The target is a HicB family antitoxin from Chloroflexota, or possibly one domain of it, and belongs to a type II toxin-antitoxin system. Its site spans strands, adjoining loops and a helical face.

Target sequence: MQDTLHFHIERFDDDGVYYVVSGVEIALTTDGETLEEALRNLREAVELYFEGDNLPKLPKIEVNIEVTAEYA

The binder is a nanobody, starting from this sequence: QVQLQESGGGVVGPGGSLRLACAFSGRTEILLEIAWFRQTPGEERDFVAAIRMRHGRTSYGDFVEGRFTITRDNAKNTVNLQMNFLKPEDTADYYCAARSMFAPEGEYDYWGQGTQVTVSS

Folding the sequences together gives this model.
Amino acid sequence: MQDTLHFHIERFDDDGVYYVVSGVEIALTTDGETLEEALRNLREAVELYFEGDNLPKLPKIEVNIEVTAEYA
Amino acid sequence: QVQLQESGGGVVGPGGSLRLACAFSGRTEILLEIAWFRQTPGEERDFVAAIRMRHGRTSYGDFVEGRFTITRDNAKNTVNLQMNFLKPEDTADYYCAARSMFAPEGEYDYWGQGTQVTVSS
């Protein structure tokens, strides 16, 4: 009964670092200036998206982020 | 679900200042960003400034050149645009717009009706 929702996180560095989270199955976007903030905002946004649906349980959230490895 | 109402437009001389306000109401917890745009007749709409609702990050159009400041007043549920050192080329209709978390990518899904700013020479 319960679906998993997938989100992508993209990092930007345009006059400072920020992260944008976007949904795969549903139209949902949020952001944050840290990864922790973006993920917190994502959880809240999913709750708001389903607020009126009265679901017995919210969907599981899976997040994909790509990172570039660099030599220190 | 979200309503935007601009105010504060008017007529001012060159070098003067005006403060625009965008009152937002309704289901405002879904808002990602509120922005100001401006438009003159026969021209495309120009981005002026934006503020991210949750973390407060701001951005400005290049033509602003440090003359405008966008802020949010949580107590009054307004986003304000302080415009200083106004020039005749700043004359335009100014629009408040909002982008919700659920808007199509890159789109503002709520718009105000606009307020006129005229900088007389």

Residues are numbered sequentially along each chain, not by an antibody scheme. Every structure and outcome here is computed rather than measured. Each trial makes one or more swaps in the template, the best binder design so far, and is compared with it.

## Trial 1: R54G

How does R54G change affinity for the target?

Prediction: It probably lowers it. In the template, CDR2 residue R54 rests against the target's N41 and forms a salt bridge with its E44. Glycine has no side chain for either job and makes the loop more flexible, which may explain the loss, though the variant cannot be placed reliably on the target. The template stays.

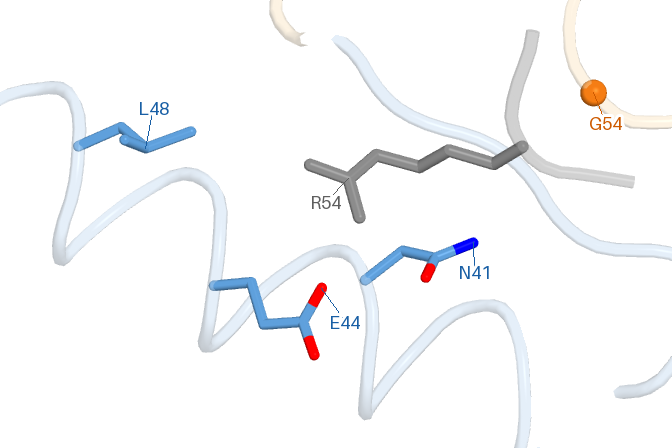
R54G, with the old side chain in gray, the new residue in orange and the target's N41, E44 and L48 in blue. In every panel, a dashed line is a polar contact in that particular model; only those that persist from model to model count as bonds in the text.

## Trial 2: R27Y, R54K, F102E

For binding to the target, is the R27Y/R54K/F102E variant an upgrade or a downgrade?

Prediction: A large downgrade, with no dependable pose. The template's R27, in CDR1, forms a salt bridge with the target's E51 and a hydrogen bond to its L48 backbone. F102, in CDR3, lies against the target's L28, L48 and Y49. Glutamate would put a charge in that hydrophobic patch, and tyrosine removes the charge at 27, while K54 stays positive. No swap can be blamed alone, and none is kept.

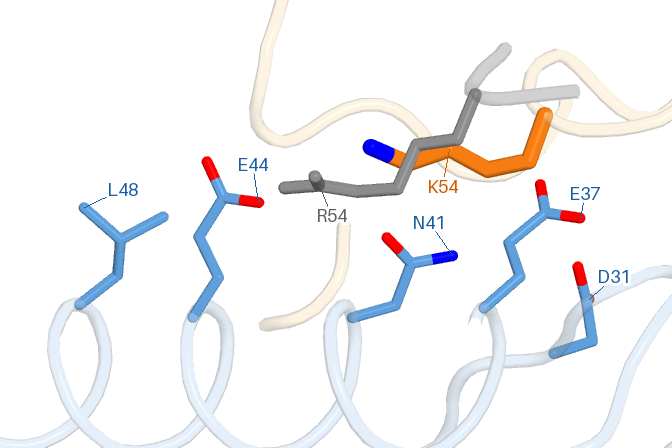
R54K beside the target's N41, E44 and L48.

## Trial 3: R54L, H55F, R57E

Do R54L, H55F and R57E together weaken or strengthen binding?

Prediction: They weaken it greatly, leaving the binding mode uncertain. In the template's CDR2, H55 hydrogen-bonds to the target's D31 and touches its E33. R57 hydrogen-bonds to the target's backbone at D14 and D15 and leans on its Y18. Leucine and phenylalanine cannot make side-chain polar bonds like the old ones, and E57 brings negative charge toward aspartates, so the loop plausibly no longer suits this acidic surface. The template is unchanged.

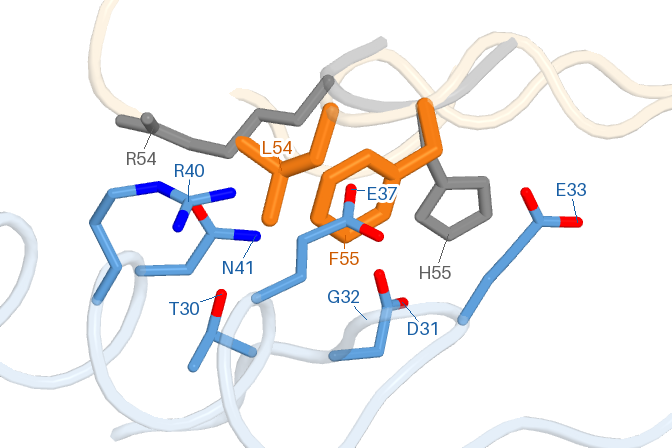
H55F and R54L, laid onto the template's pose, near the target's D31, E33 and N41.

## Trial 4: L32A, R52V, R54F

Is the L32A/R52V/R54F variant worse at binding than the template?

Prediction: Yes, worse. The template's L32, in CDR1, covers the target's T29 and T30, and R52, in CDR2, pairs with the target's D31. These swaps shrink that cover and remove the charges that bridge to the target's D31 and E44. Any of this could matter, but the model settles on no trustworthy pose. All three swaps are dropped.

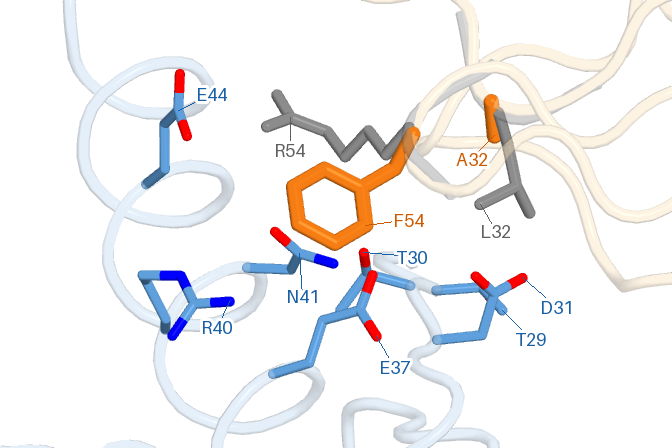
R54F and L32A, overlaid on the template's pose, with the target's T29, T30, N41 and E44.

## Trial 5: L32F

Should L32F be considered a gain-of-binding variant?

Prediction: Yes, it gains a great deal. Like leucine, F32 lies over the target's T29 and T30, but it also reaches the target's D31. The binder's R99 gains a hydrogen bond to the target's T29 as well. The broad, flat ring probably covers this strand more fully and helps seat CDR3 beside it. This variant becomes the template.

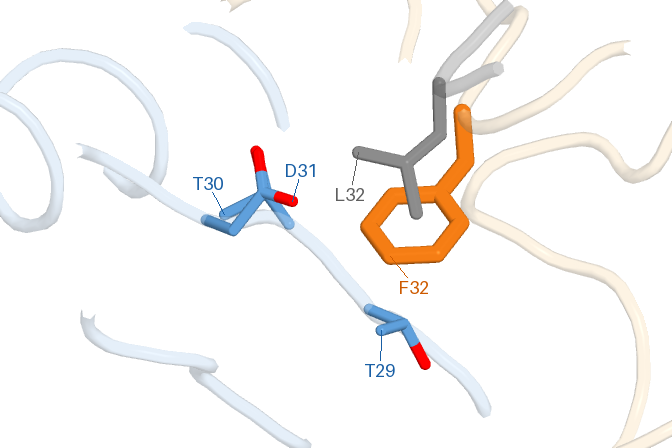
L32F against the target's T29, T30 and D31.

## Trial 6: R57F

How does R57F change affinity for the target?

Prediction: It probably lowers it. The template's R57 hydrogen-bonds to the backbone of the target's D15 and rests on its Y18. Phenylalanine touches both residues but cannot donate the hydrogen bond. Bulk alone seems a poor substitute for a positive, hydrogen-bonding tip beside this acidic loop. R57 stays.

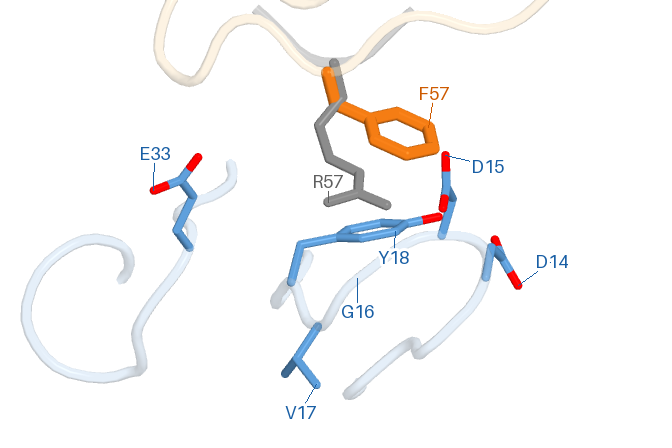
R57F near the target's D14, D15 and Y18.

## Trial 7: F32I

For binding, is the F32I variant an upgrade or a downgrade?

Prediction: A large downgrade. Isoleucine keeps contact with the target's T29 but no longer covers its T30 or D31. The binder also loses the hydrogen bonds from R27 to the target's L48 backbone and from R99 to the target's T29, along with M101's packing against that threonine. A shorter, branched side chain apparently cannot replace the ring, which may support contacts well beyond its own. F32 is retained.

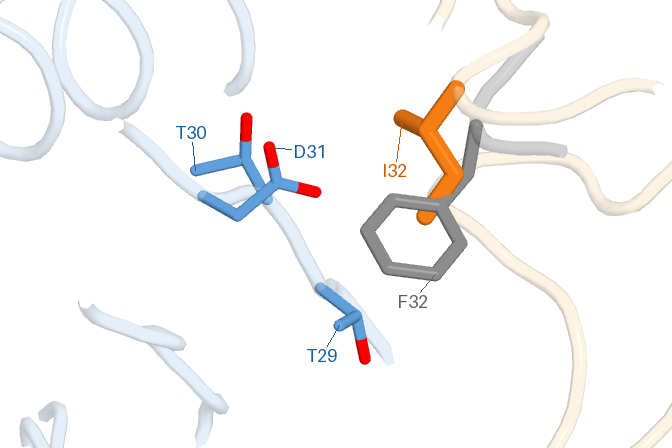
F32I beside the target's T29, T30 and D31.

## Trial 8: R57N

Does R57N weaken or strengthen binding?

Prediction: It weakens it. Asparagine touches the target's D15 but loses arginine's backbone hydrogen bond there and its contact with the target's Y18. The binder's H55 now meets that tyrosine, but gives up its hydrogen bond to the target's D31. Polarity without arginine's length and charge appears insufficient. The swap is discarded.

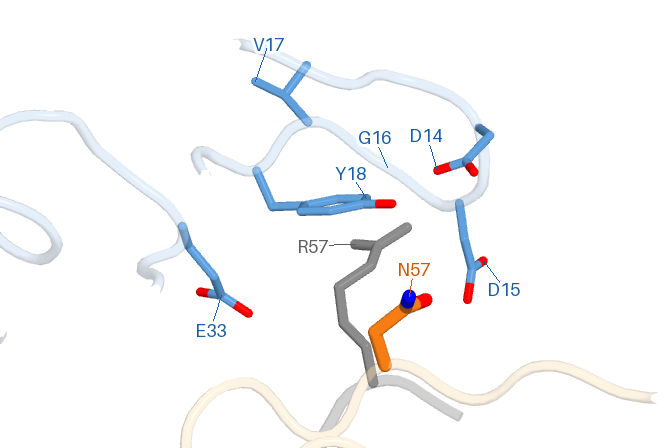
R57N with the target's D14, D15, Y18 and E33.

## Trial 9: R27N, R52K, F102L

Is the R27N/R52K/F102L variant worse at binding than the template?

Prediction: Yes, far worse. Asparagine cannot reproduce R27's salt bridge with the target's E51. Lysine keeps the charge at 52 but lacks arginine's forked tip for pairing with the target's D31, and leucine offers the hydrophobic patch less surface than F102. With no reliable pose, these remain possible causes only. The template stands.

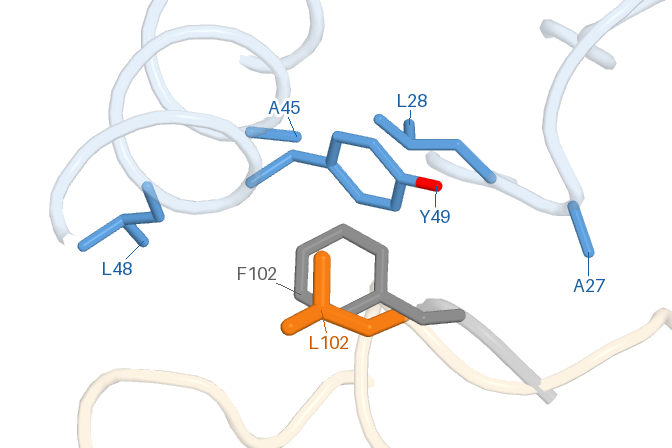
F102L among the target's L28, L48 and Y49.

## Trial 10: R52T, R57S, F102L

Should R52T/R57S/F102L be considered a gain-of-binding variant?

Prediction: No, it loses heavily. T52 only grazes the target's D31, and S57 hardly reaches its D15 and Y18, so both arginines' polar bonds are gone. L102 meets the target's L28 and Y49 but not its L48, which also loses its contacts with the binder's R27 and E29.

The binder's H55 trades its hydrogen bond to the target's D31 for contact with Y18, and the binder's P104 touches the target's A27. These additions seem too little to offset three shortened side chains. Nothing carries forward.

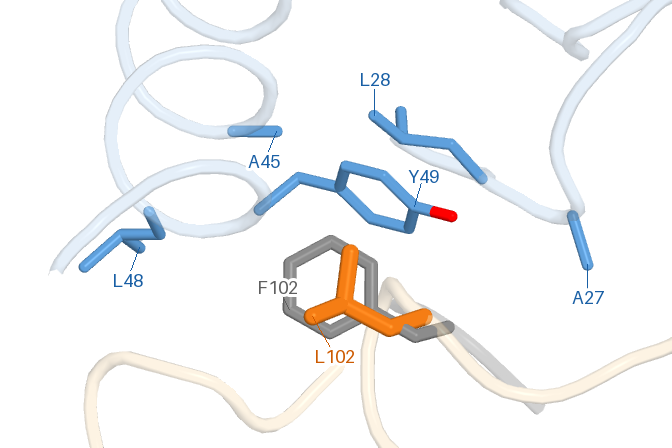
F102L with the target's A27, L28, L48 and Y49.

## Trial 11: R27Y, R52K, R54Q

How do R27Y, R52K and R54Q together change affinity?

Prediction: They probably lower it. Y27 hydrogen-bonds to the target's E51, replacing both arginine's salt bridge and its bond to the target's L48 backbone. K52, though positive, scarcely contacts the target's D31. Q54 only brushes the target's T30, D31 and N41, whereas R54 bonded to N41 and paired with E44. The binder's E29 also leaves the target's L48. The lost salt bridges are a likely cause, though their shares cannot be separated. The template stays.

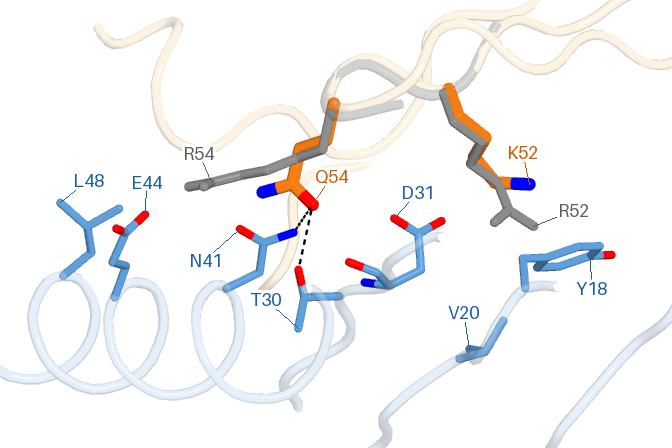
R54Q and R52K near the target's D31, N41 and E44.

## Trial 12: E29F, F32K, F102Y

For binding, is the E29F/F32K/F102Y variant an upgrade or a downgrade?

Prediction: A large downgrade, and the variant's placement is uncertain. The template's E29, in CDR1, touches the target's L48 but sits near the like charge of its E51. Phenylalanine would remove that repulsion. However, F32K gives up the ring over the target's strand, and F102Y adds a hydroxyl at the hydrophobic patch. The loss of F32 is a reasonable suspect given trial 7, but is not isolated here. None of the swaps is kept.

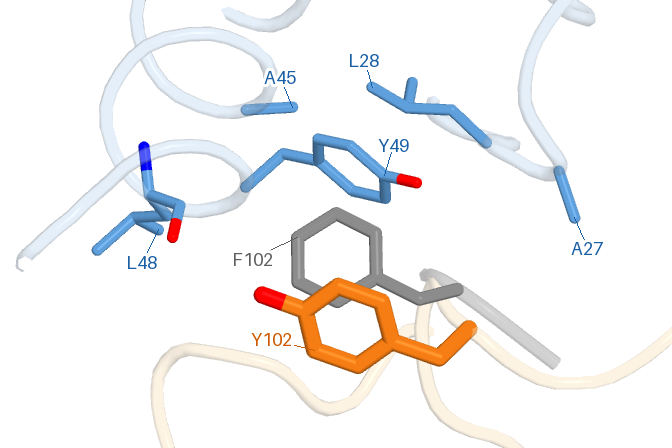
F102Y, placed on the template's pose, among the target's L28, L48 and Y49.

## Trial 13: M101F

Does M101F weaken or strengthen binding?

Prediction: It weakens it. In CDR3, M101 makes a backbone-to-backbone hydrogen bond with the target's T29 and nestles against that residue and the target's A45. F101 keeps the backbone bond and the A45 contact, but shifts its packing from T29 to the target's T30 and L48. The binder's I30 gains contact with that leucine, while R99 loses its hydrogen bond to the target's T29. Flexible methionine may fit between strand and helix better than a rigid ring, and it is retained.

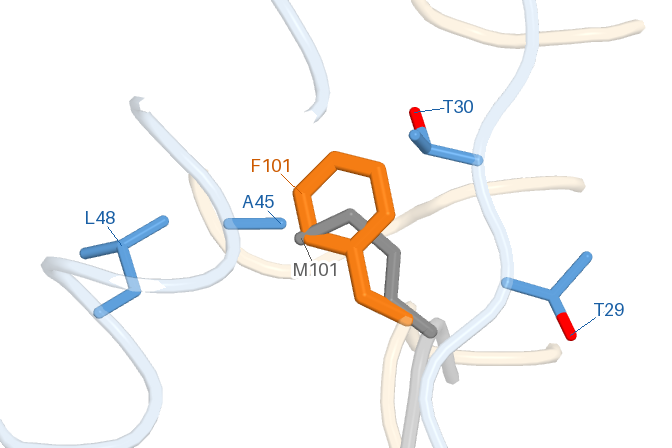
M101F with the target's T29, T30, A45 and L48.

## Trial 14: E29R, R54K, E105P

Is the E29R/R54K/E105P variant worse at binding than the template?

Prediction: No, it is better. R29 keeps contact with the target's L48, removes the negative charge near its E51 and adds a salt bridge with its E44. K54 also pairs with E44 and still touches the target's N41, though without arginine's hydrogen bond to it. Position 105, in CDR3, makes no consistent target contact as glutamate or proline.

The charge reversal at 29 is an appealing explanation, but no trial separates it from the other two swaps. All three enter the new template.

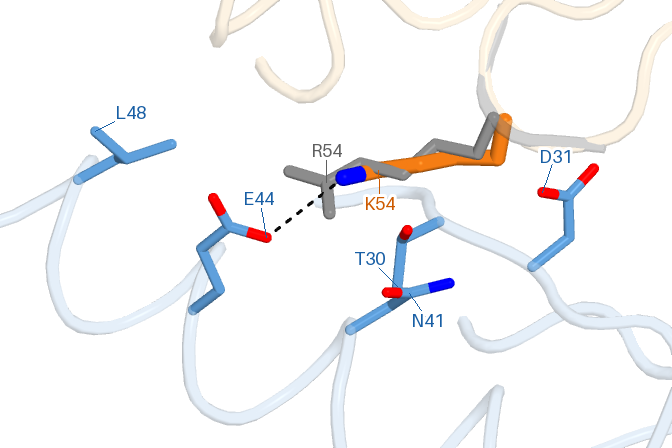
R54K beside the target's N41, E44 and L48.

## Trial 15: R57V

Should R57V be considered a gain-of-binding variant?

Prediction: No, it loses binding. In this template, R57 hydrogen-bonds to the backbone of the target's D14 and D15 and lies against its Y18. Valine keeps only a contact with D15. The binder's H55 picks up the tyrosine, but that apparently does not make up for arginine's reach and hydrogen bonds. R57 remains.

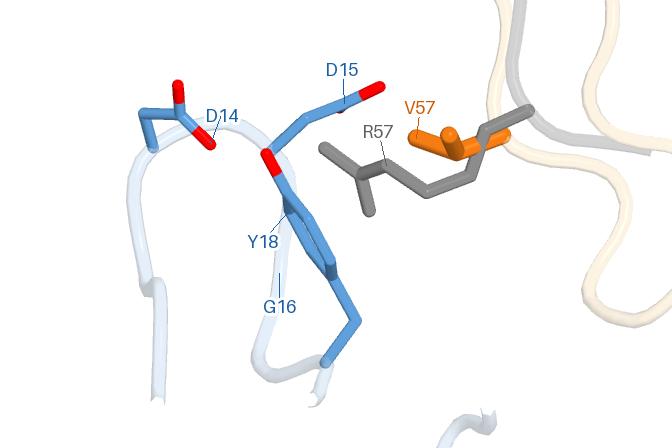
R57V near the target's D14, D15 and Y18.

## Trial 16: R27K, R29Y, F32M

How do R27K, R29Y and F32M together change affinity?

Prediction: They probably lower it sharply, and no credible pose emerges. All three lie in CDR1. Lysine keeps the charge at 27 but may not span the target's E51 and L48 backbone as arginine does. Tyrosine cannot form R29's salt bridge with the target's E44, and methionine lacks F32's flat face. Their separate effects are unknown, and the template is unchanged.

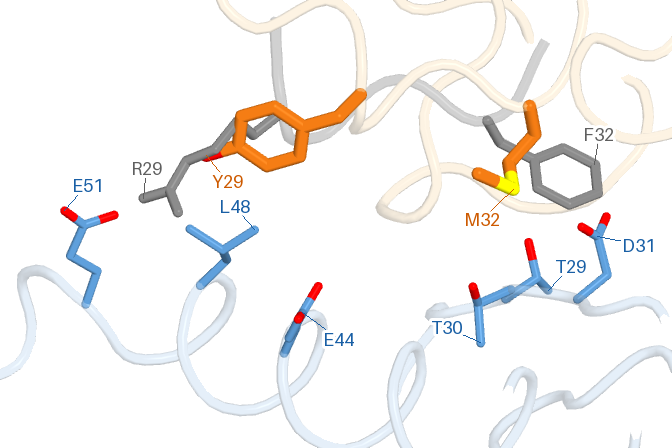
F32M and R29Y with the target's T29, T30, D31, E44 and L48.

## Trial 17: R27N, R29V, R52H

For binding, is the R27N/R29V/R52H variant an upgrade or a downgrade?

Prediction: A large downgrade. The three arginines form salt bridges with the target's E51, E44 and D31, respectively. Asparagine and valine are neutral, and histidine is shorter and usually uncharged. Reduced attraction to the acidic surface is a plausible reason, although the pose is too uncertain to confirm it. The swaps are set aside.

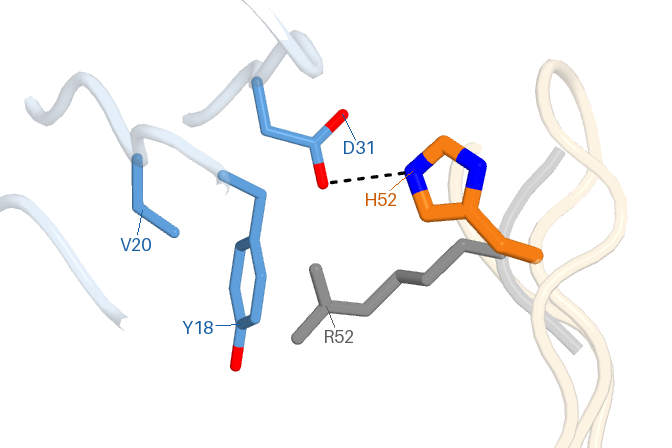
R52H near the target's Y18, V20 and D31.

## Trial 18: R57N

Does R57N weaken or strengthen binding when the template carries R29, K54 and P105?

Prediction: It weakens it, as in trial 8. N57 touches the target's D15 but loses the backbone hydrogen bonds to D14 and D15 and the contact with the target's Y18. The binder's H55 gains that tyrosine and loses the target's G32. The same result in two templates suggests that asparagine is a poor stand-in for the long, charged side chain. R57 is kept.

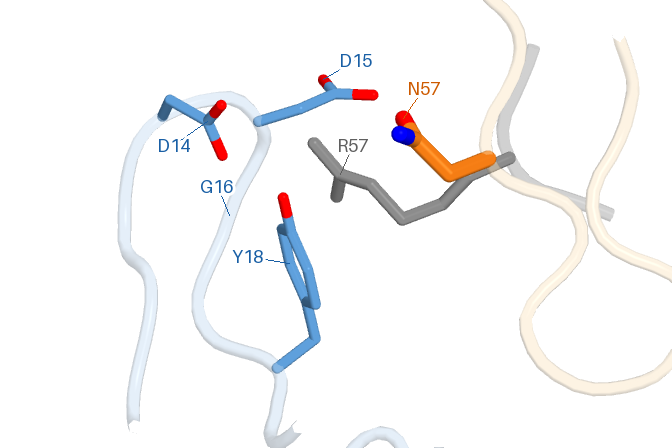
R57N beside the target's D14, D15 and Y18.

## What the target wants

The best design is the template from trial 14, carrying E29R, L32F, R54K and E105P. It is predicted to bind far better than the starting nanobody, and its interface is modelled with confidence.

Final sequence: QVQLQESGGGVVGPGGSLRLACAFSGRTRILFEIAWFRQTPGEERDFVAAIRMKHGRTSYGDFVEGRFTITRDNAKNTVNLQMNFLKPEDTADYYCAARSMFAPPGEYDYWGQGTQVTVSS

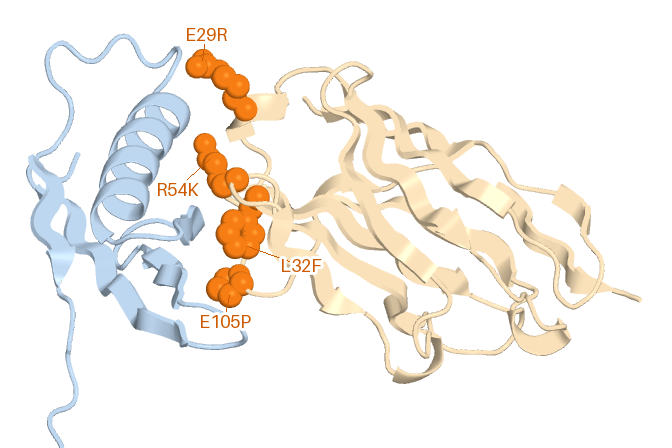
The final complex, with the target in pale blue, the binder in pale orange and side chains that differ from the start as orange spheres.

The predictions favor a fitted hydrophobic center. The clearest case is the binder's F32, whose ring covers the target's T29, T30 and D31 and outperforms both leucine and isoleucine. Methionine is preferred to phenylalanine at 101, against the target's T29 and A45. F102 sits against the target's L28, L48 and Y49, and the binder's I30 also meets L48.

Around that center, the predictions favor long, positive side chains facing acidic residues. The binder's R27 pairs with the target's E51, R29 and K54 with its E44, and R52 with its D31, to which H55 also hydrogen-bonds. R57 bonds to the backbone of the target's D14 and D15 and does better than phenylalanine, asparagine or valine. Lysine is accommodated at 54 but does not reproduce the salt bridge at 52. Positions 27, 29, 52, 55, 102 and 105 change only in combinations, so their individual preferences are less certain.

The computed results argue against shrinking the ring at 32, placing a ring at 101, replacing R57 or stripping positive charge from CDR1 and CDR2. Acidic side chains close to the target's own are also likely best avoided.